The starting design was an 87-residue minibinder that laid its β-strands against the strands and nearby loops of its target, a DUF4926 domain-containing protein from Acidithiobacillus.

Target sequence: MIQELDTVILVQDYPDRGLVKGELGAVVMVHDGGKAFEVEFVTLAGDTLGVLTLPADEVRPISTRDVPHVRVA

Starting binder: SNVTLVPVTDEERRAADKLLEAYKESGEDIGEIELGKYTLKWKIEIGNILEALVAYKDPKDSTATIAVLFRFNENLDLISERAMRIR

The predicted pose of the binder on its target:
């Protein structure tokens, strides 16, 4: 169950928000018993790229088997 | 839901300071306390970043939540702060 402060990963692009599949975000709020989330995406410098309301099927939890990569925003 | 970015207030920063005190006293990688109107939550995440959430009902509209997400490095230096009004 995804909870507040969990790290989640985008499973698709959001070009109108300048975000791509594989972006990592922090869950700020859980809606509707886990059917949707408020998620913040941020640069390493701490600048907010965006805060999105995302249905649960448009994110996945980060896994210990994930290999991190960087993208310049 | 409807999300608006809002400025972080000094009262919210003081609540984050109380959250940090609770984190240090507990020694827990994940925790939650209530402090007056605030729900204070924290979690150690990837890279030993402490994520700290300060949440409370908007006093002007009880259907809205103010959520402030702070991030601290291993030395507890502030990396980022972002206040959101979520309705």
């Amino acid at each position: 169950m995804i909870q507040e402060l969990d790290t989640v990963i985008l499973v698709q692009d959001y070009p109108d928000r300048g975000l791509v599949k594989g972006e990592l975000g922090a869950v700020v709020m859980v809606h509707d018993g886990g059917k949707a989330f408020e998620v913040e995406f941020v640069t390493l410098a701490g600048d907010t790229l965006g805060v999105l309301t995302l249905p649960a099927d448009e994110v996945r939890p980060i896994s210990t088997r994930d290999v991190p990569h960087v993208r310049v925003a | 839901s409807n999300v608006t970015l809002v400025p972080v207030t000094d009262e919210e920063r003081r609540a984050a300071d109380k959250l940090l005190e609770a984190y240090k006293e507990s020694g827990e990688d994940i925790g939650e306390i209530e402090l007056g109107k605030y729900t204070l939550k924290w979690k150690i995440e990837i890279g030993n970043i402490l994520e700290a959430l300060v949440a409370y009902k908007d006093p002007k509209d009880s259907t809205a939540t103010i959520a402030v997400l702070f991030r601290f490095n291993e030395n507890l230096d502030l990396i980022s702060e972002r206040a959101m009004r979520i309705r």

Nothing here was measured: all structures and binding effects are computational predictions.

Residues belong to the binder unless marked as the target's. K41, K43 and R71 formed salt bridges with target E4, D6 and E40, respectively. V3, L53, M84 and I86 covered hydrophobic surface around target L5, V28, M29 and V51. Each mutant was built on and compared with the baseline, the best design up to that point.

## Mutant 1: S1->A + M84->I

S1 hydrogen-bonded to target H31, E38 and T53, while M84, on strand 6, lay against target V28 and V51. The model said these swaps greatly weakened the interface, and they were dropped. A1 only grazed its partners, and I84 kept just target V51. Either the missing hydroxyl or isoleucine's shorter reach could have been responsible.

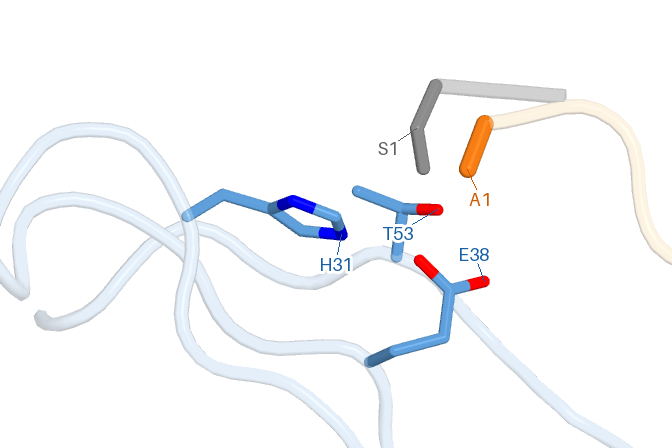
S1->A beside target H31, E38 and T53, with the old side chain gray, the new one orange and target residues blue. Each close-up shows one of several predicted models, with close polar atoms joined by dashes; a bond that most other predictions lack is treated as absent in the text.

## Mutant 2: K41->I

Consider this swap on strand 3, where K41 paired with target E4: it made predicted binding far worse and was discarded. The mutant could not be placed confidently, so its contacts were unknown. Losing the salt bridge was a plausible cause.

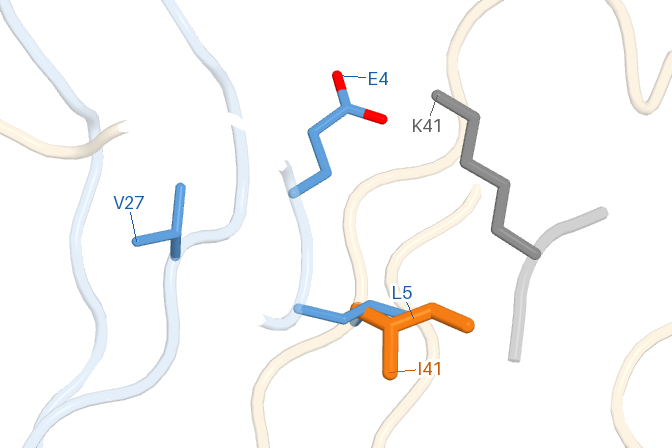
K41->I, laid onto the earlier design's pose, with target E4, L5 and V27.

## Mutant 3: R71->L + R82->K

R71, on strand 5, bridged to target E40 and touched target V42. R82, on strand 6, touched target E40 and hydrogen-bonded to target T48. Per the model, binding fell far below the baseline, which stood. L71 merely brushed target V42, and K82 kept both neighbors without the hydrogen bond. The lost polar interactions probably mattered, though the swaps' effects could not be separated.

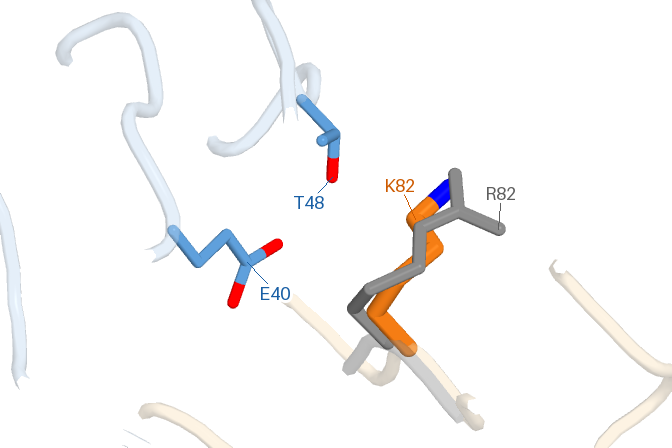
R82->K with target E40 and T48.

## Mutant 4: I46->P

I46 sat in a loop against target I62. The model said proline strengthened the interface, and this mutant became the baseline. P46 had no consistent target contact, but L53 now reached target V28. Proline restricts the backbone, so it may have shaped the loop in a way that seated the neighboring strands better.

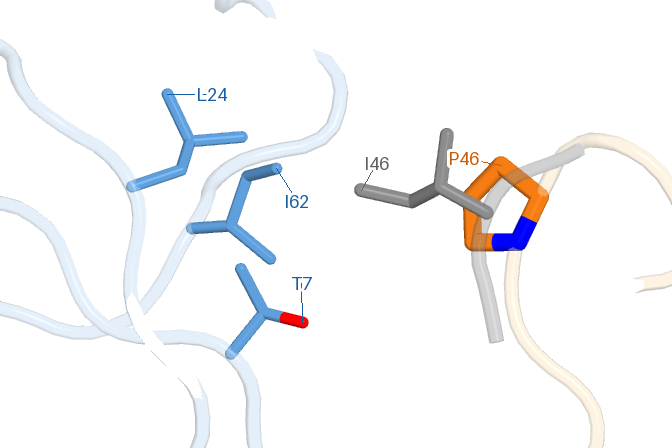
I46->P with target T7, L24 and I62.

## Mutant 5: R82->D

Consider reversing the charge of R82, which contacted target E40 and T48: predicted binding worsened, and arginine stayed. D82 still hydrogen-bonded to target T48, and L69 gained contact with target E40. However, aspartate put a negative charge beside that glutamate, making repulsion the likely cost.

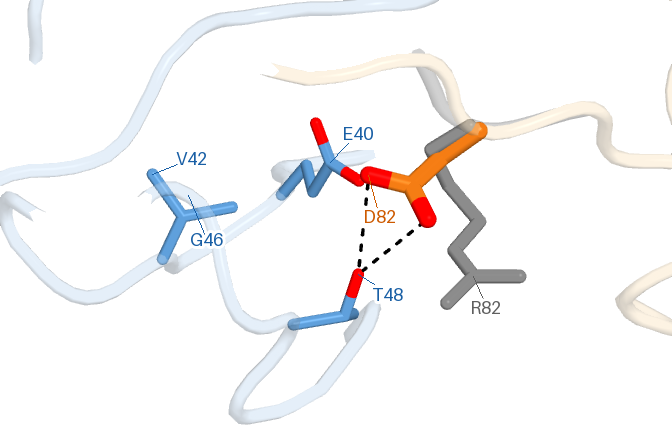
R82->D with target E40, V42, G46 and T48.

## Mutant 6: S1->G + R71->K

In this baseline, S1 hydrogen-bonded to target E38 and T53, and R71 held target E40 and V42. Modelled binding dropped steeply, so neither swap was kept. G1 bonded to target T53 through its backbone, while K71 made no lasting contact. R82 took over the salt bridge, but contacts with target T7, V28 and G46 were lost. Positive charge alone may not replace arginine's reach, although glycine could also have contributed.

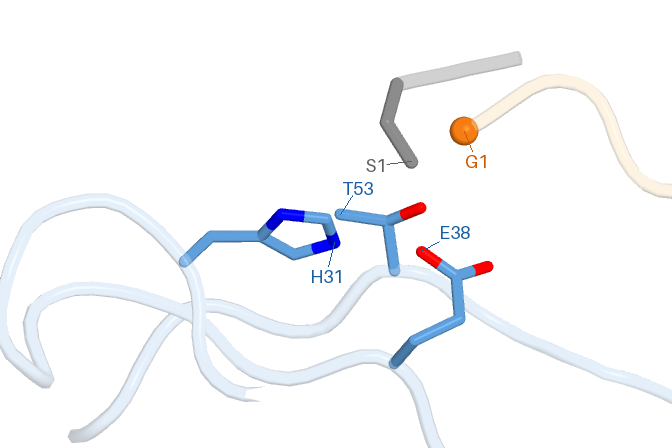
S1->G with target H31, E38 and T53.

## Mutant 7: L53->F

L53, on strand 4, nestled against target E4, L5 and V28. The model said phenylalanine weakened the interface severely, and leucine remained. F53 touched the same residues, but K41 traded its salt bridge for hydrogen bonds to target Q3 and the backbone of target E4. The larger ring probably disturbed that neighboring charge pair.

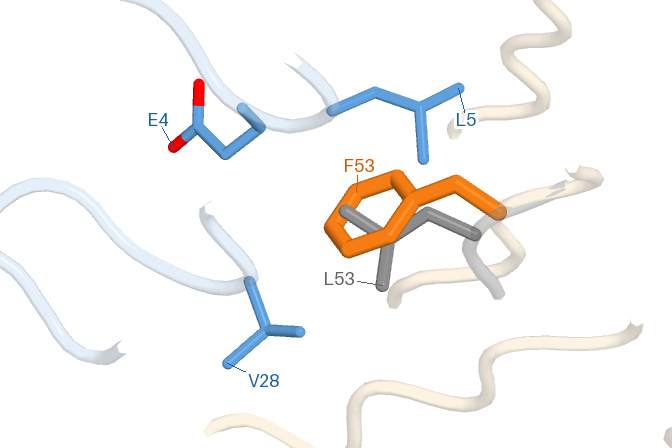
L53->F with target E4, L5 and V28.

## Mutant 8: W42->N

Consider replacing W42, a strand 3 residue that only skimmed target L5: predicted binding declined, and the swap was set aside. N42 was similarly peripheral, while L53 lost target V28. Tryptophan may have supported the binder's own sheet, a job that suits small, polar asparagine poorly.

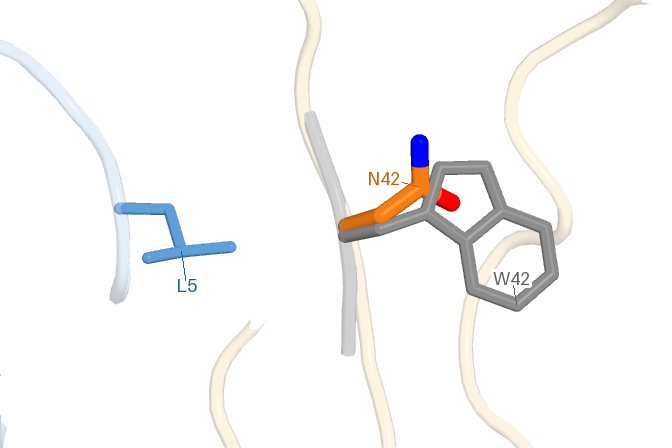
W42->N with target L5.

## Mutant 9: S1->M + T65->I

S1 bonded to target E38 and T53, and T65, on strand 5, rested on target M29. Per the model, binding moved sharply downward, leaving the baseline unchanged. M1 lay against target H31 and T53 without hydrogen bonds, I65 kept its partner, and packing on target E4 and V28 diminished. Serine's hydroxyl was again a suspect, but S1 was never changed alone.

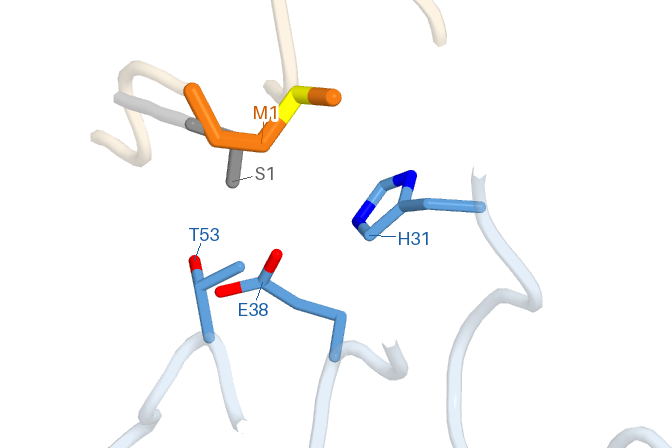
S1->M with target H31, E38 and T53.

## Mutant 10: E51->V

E51, on strand 4, scarcely reached target L5 and A26. The model said valine left the interface about as strong, and it was not adopted. V51 still only grazed target L5. Elsewhere, L69 replaced R82 in packing against target E40, and L53 lost target V28. Removing the charge with a short hydrophobic residue apparently offered little.

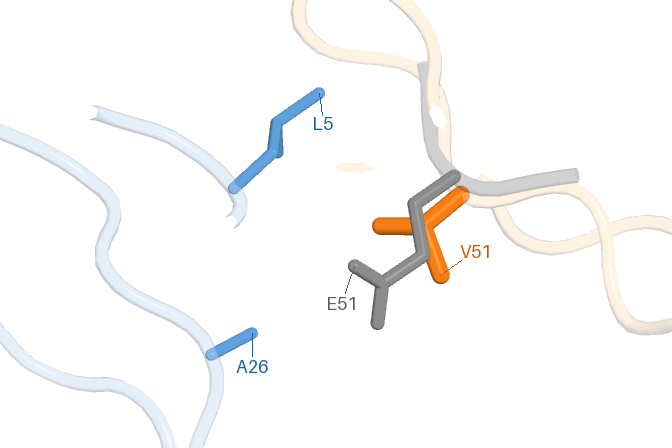
E51->V with target L5 and A26.

## Mutant 11: K43->R

Consider this conservative swap on strand 3, where K43 lay along target L5 and paired with target D6: computed binding worsened, so lysine stayed. R43 made the same interactions, and the contacts did not explain the decline.

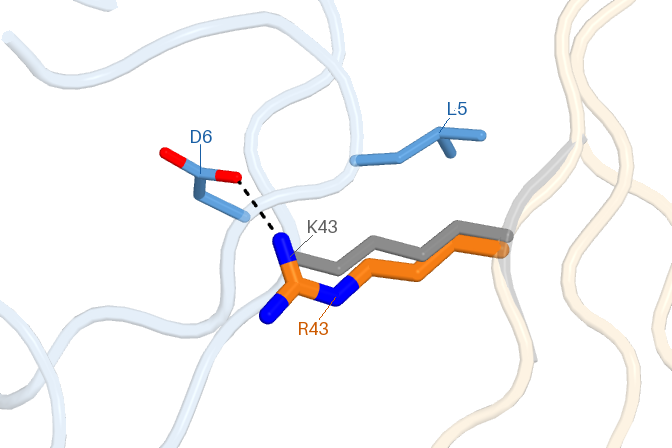
K43->R with target L5 and D6.

## Mutant 12: R71->W

R71 combined a salt bridge to target E40 with packing against target V42. Per the model, binding sank far below the baseline, and arginine was retained. W71 hardly met target E40. As in mutant 6, R82 picked up the bridge while contacts from E45, L53 and S80 were lost. This single swap suggested that R71 helped position the wider interface.

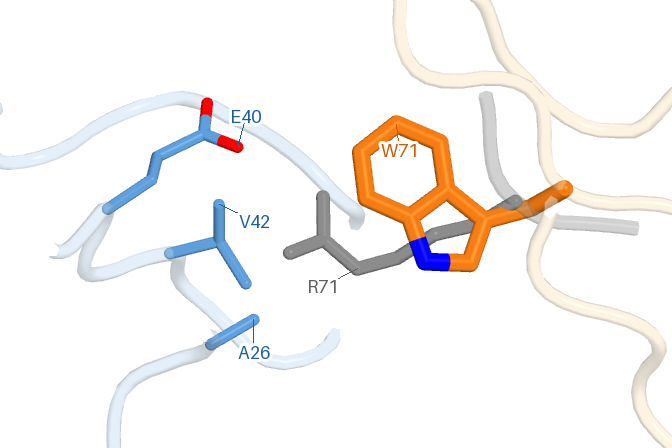
R71->W with target A26, E40 and V42.

## Mutant 13: V6->I + R87->Q

Neither V6, in a loop, nor R87, ending strand 6, touched the target consistently. The model said the pair strengthened the interface, and both swaps joined the baseline. The new residues also lacked stable contacts, although S1 regained its hydrogen bond to target H31. The benefit was presumably indirect and could not be assigned to either swap.

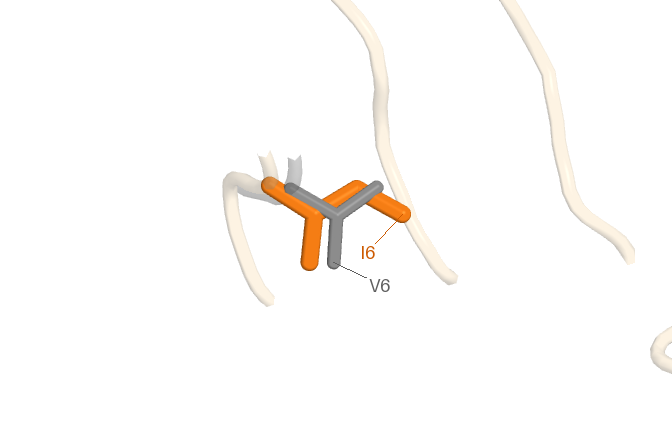
V6->I, with no target residue near enough to draw.

## Mutant 14: E51->L

Consider leucine in place of E51, which only brushed target L5 and A26: predicted binding improved, and the swap was carried forward. L51 settled against target L5, P46 met target I62, and E45 bonded to the backbone of target T7 while nearing the like-charged target D6. S1 lost some hydrogen bonding and K41 some packing. Since valine had also removed the charge, leucine's longer hydrophobic reach was the likelier explanation.

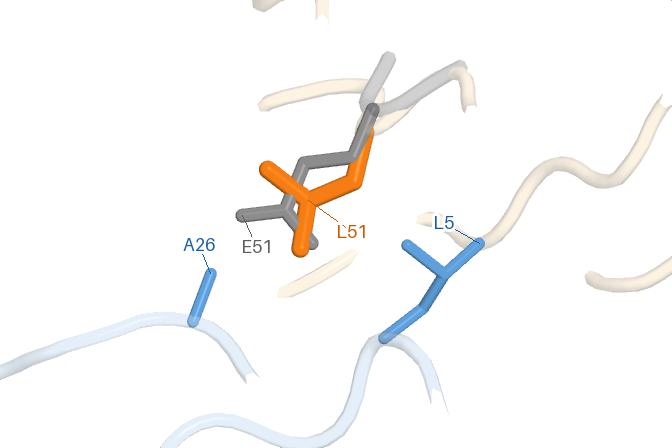
E51->L with target L5 and A26.

## Mutant 15: I79->Y

I79, on strand 6, skirted target loop residues L44, A45 and G46. Modelled binding moved neither up nor down appreciably, so the baseline held. Y79 leaned on target G46 and S80 bonded to that residue's backbone, but P46 lost target I62. These changes may have offset each other.

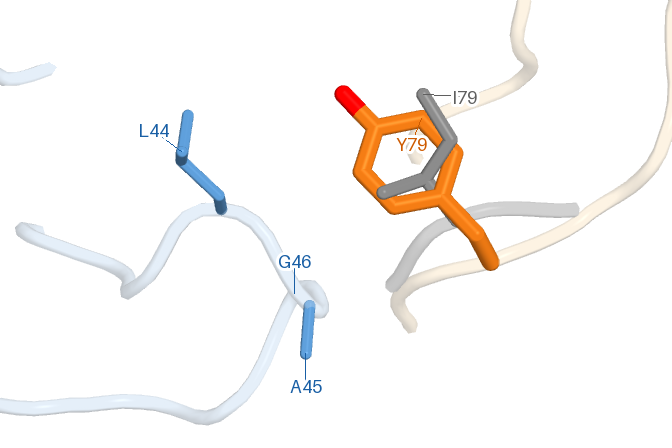
I79->Y with target L44, A45 and G46.

## Mutant 16: P46->L + R82->L

P46 touched target I62, while R82 contacted target E40 and T48. The model said the interface became much weaker, and both swaps were dropped. L46 made only glancing contacts, L82 kept its neighbors without the hydrogen bond to target T48, and binder L5 lost target V51. A looser loop, the missing bond or both could have been the cause.

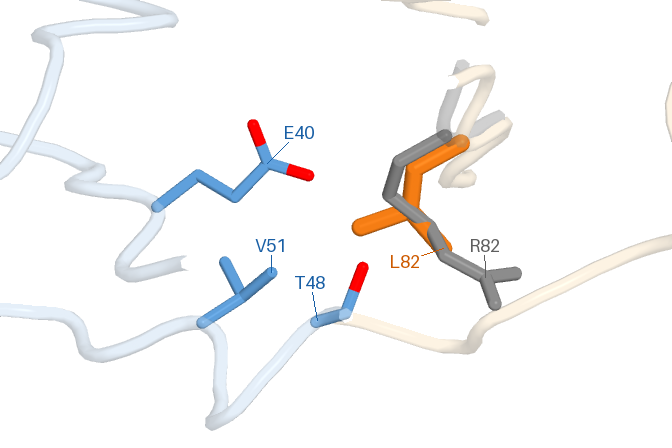
R82->L with target E40, T48 and V51.

## Mutant 17: L69->F

Consider enlarging L69, which rested against target E40 from strand 5: predicted binding worsened, and leucine stayed. F69 additionally reached target L5, A26 and V28, but binder L5 lost target V51. The ring may have gained local contact at the expense of overall fit.

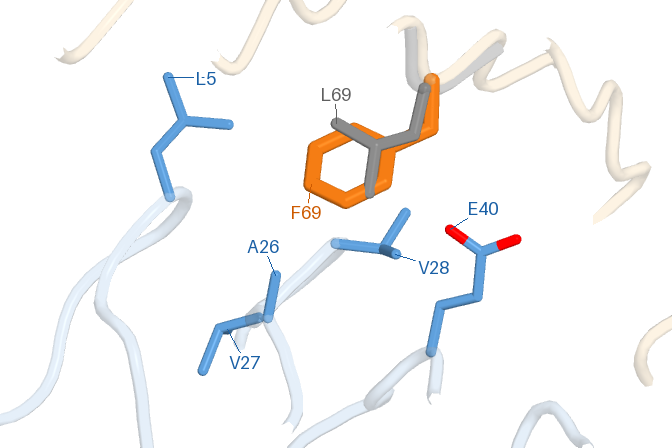
L69->F with target L5, A26, V27, V28 and E40.

## The resulting design

The overall best was mutant 14, carrying V6->I + I46->P + E51->L + R87->Q. Its interface was modelled confidently, and its predicted binding was far better than the starting design's.

Final binder: SNVTLIPVTDEERRAADKLLEAYKESGEDIGEIELGKYTLKWKIEPGNILLALVAYKDPKDSTATIAVLFRFNENLDLISERAMRIQ

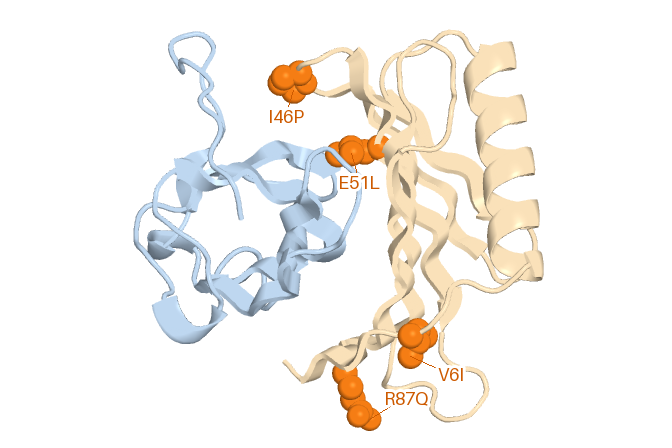
The final complex, with the target pale blue, the binder pale orange and side chains that differ from the start as orange spheres.

## What the target wants

The predictions favored positive side chains opposite the target's acids: K41 for target E4, K43 for target D6, and R71 for target E40, with R82 alongside bonding to target T48. Shape appeared to count as well as charge, since arginine did not match lysine at position 43.

They also favored medium-sized hydrophobic residues, especially L51 and L53 against target L5. M84 over target V28 and V51, and a hydrogen-bonding serine at position 1, looked worth keeping, though that evidence came only from paired swaps. P46 and W42 were preferred, possibly for shaping the binder, and I6 and Q87 were favored as a pair.

The predictions argued against removing the salt bridges at 41 and 71, placing an acid at 82 beside target E40, and putting aromatic rings at 53, 69 or 71, even where a ring touched more of the target.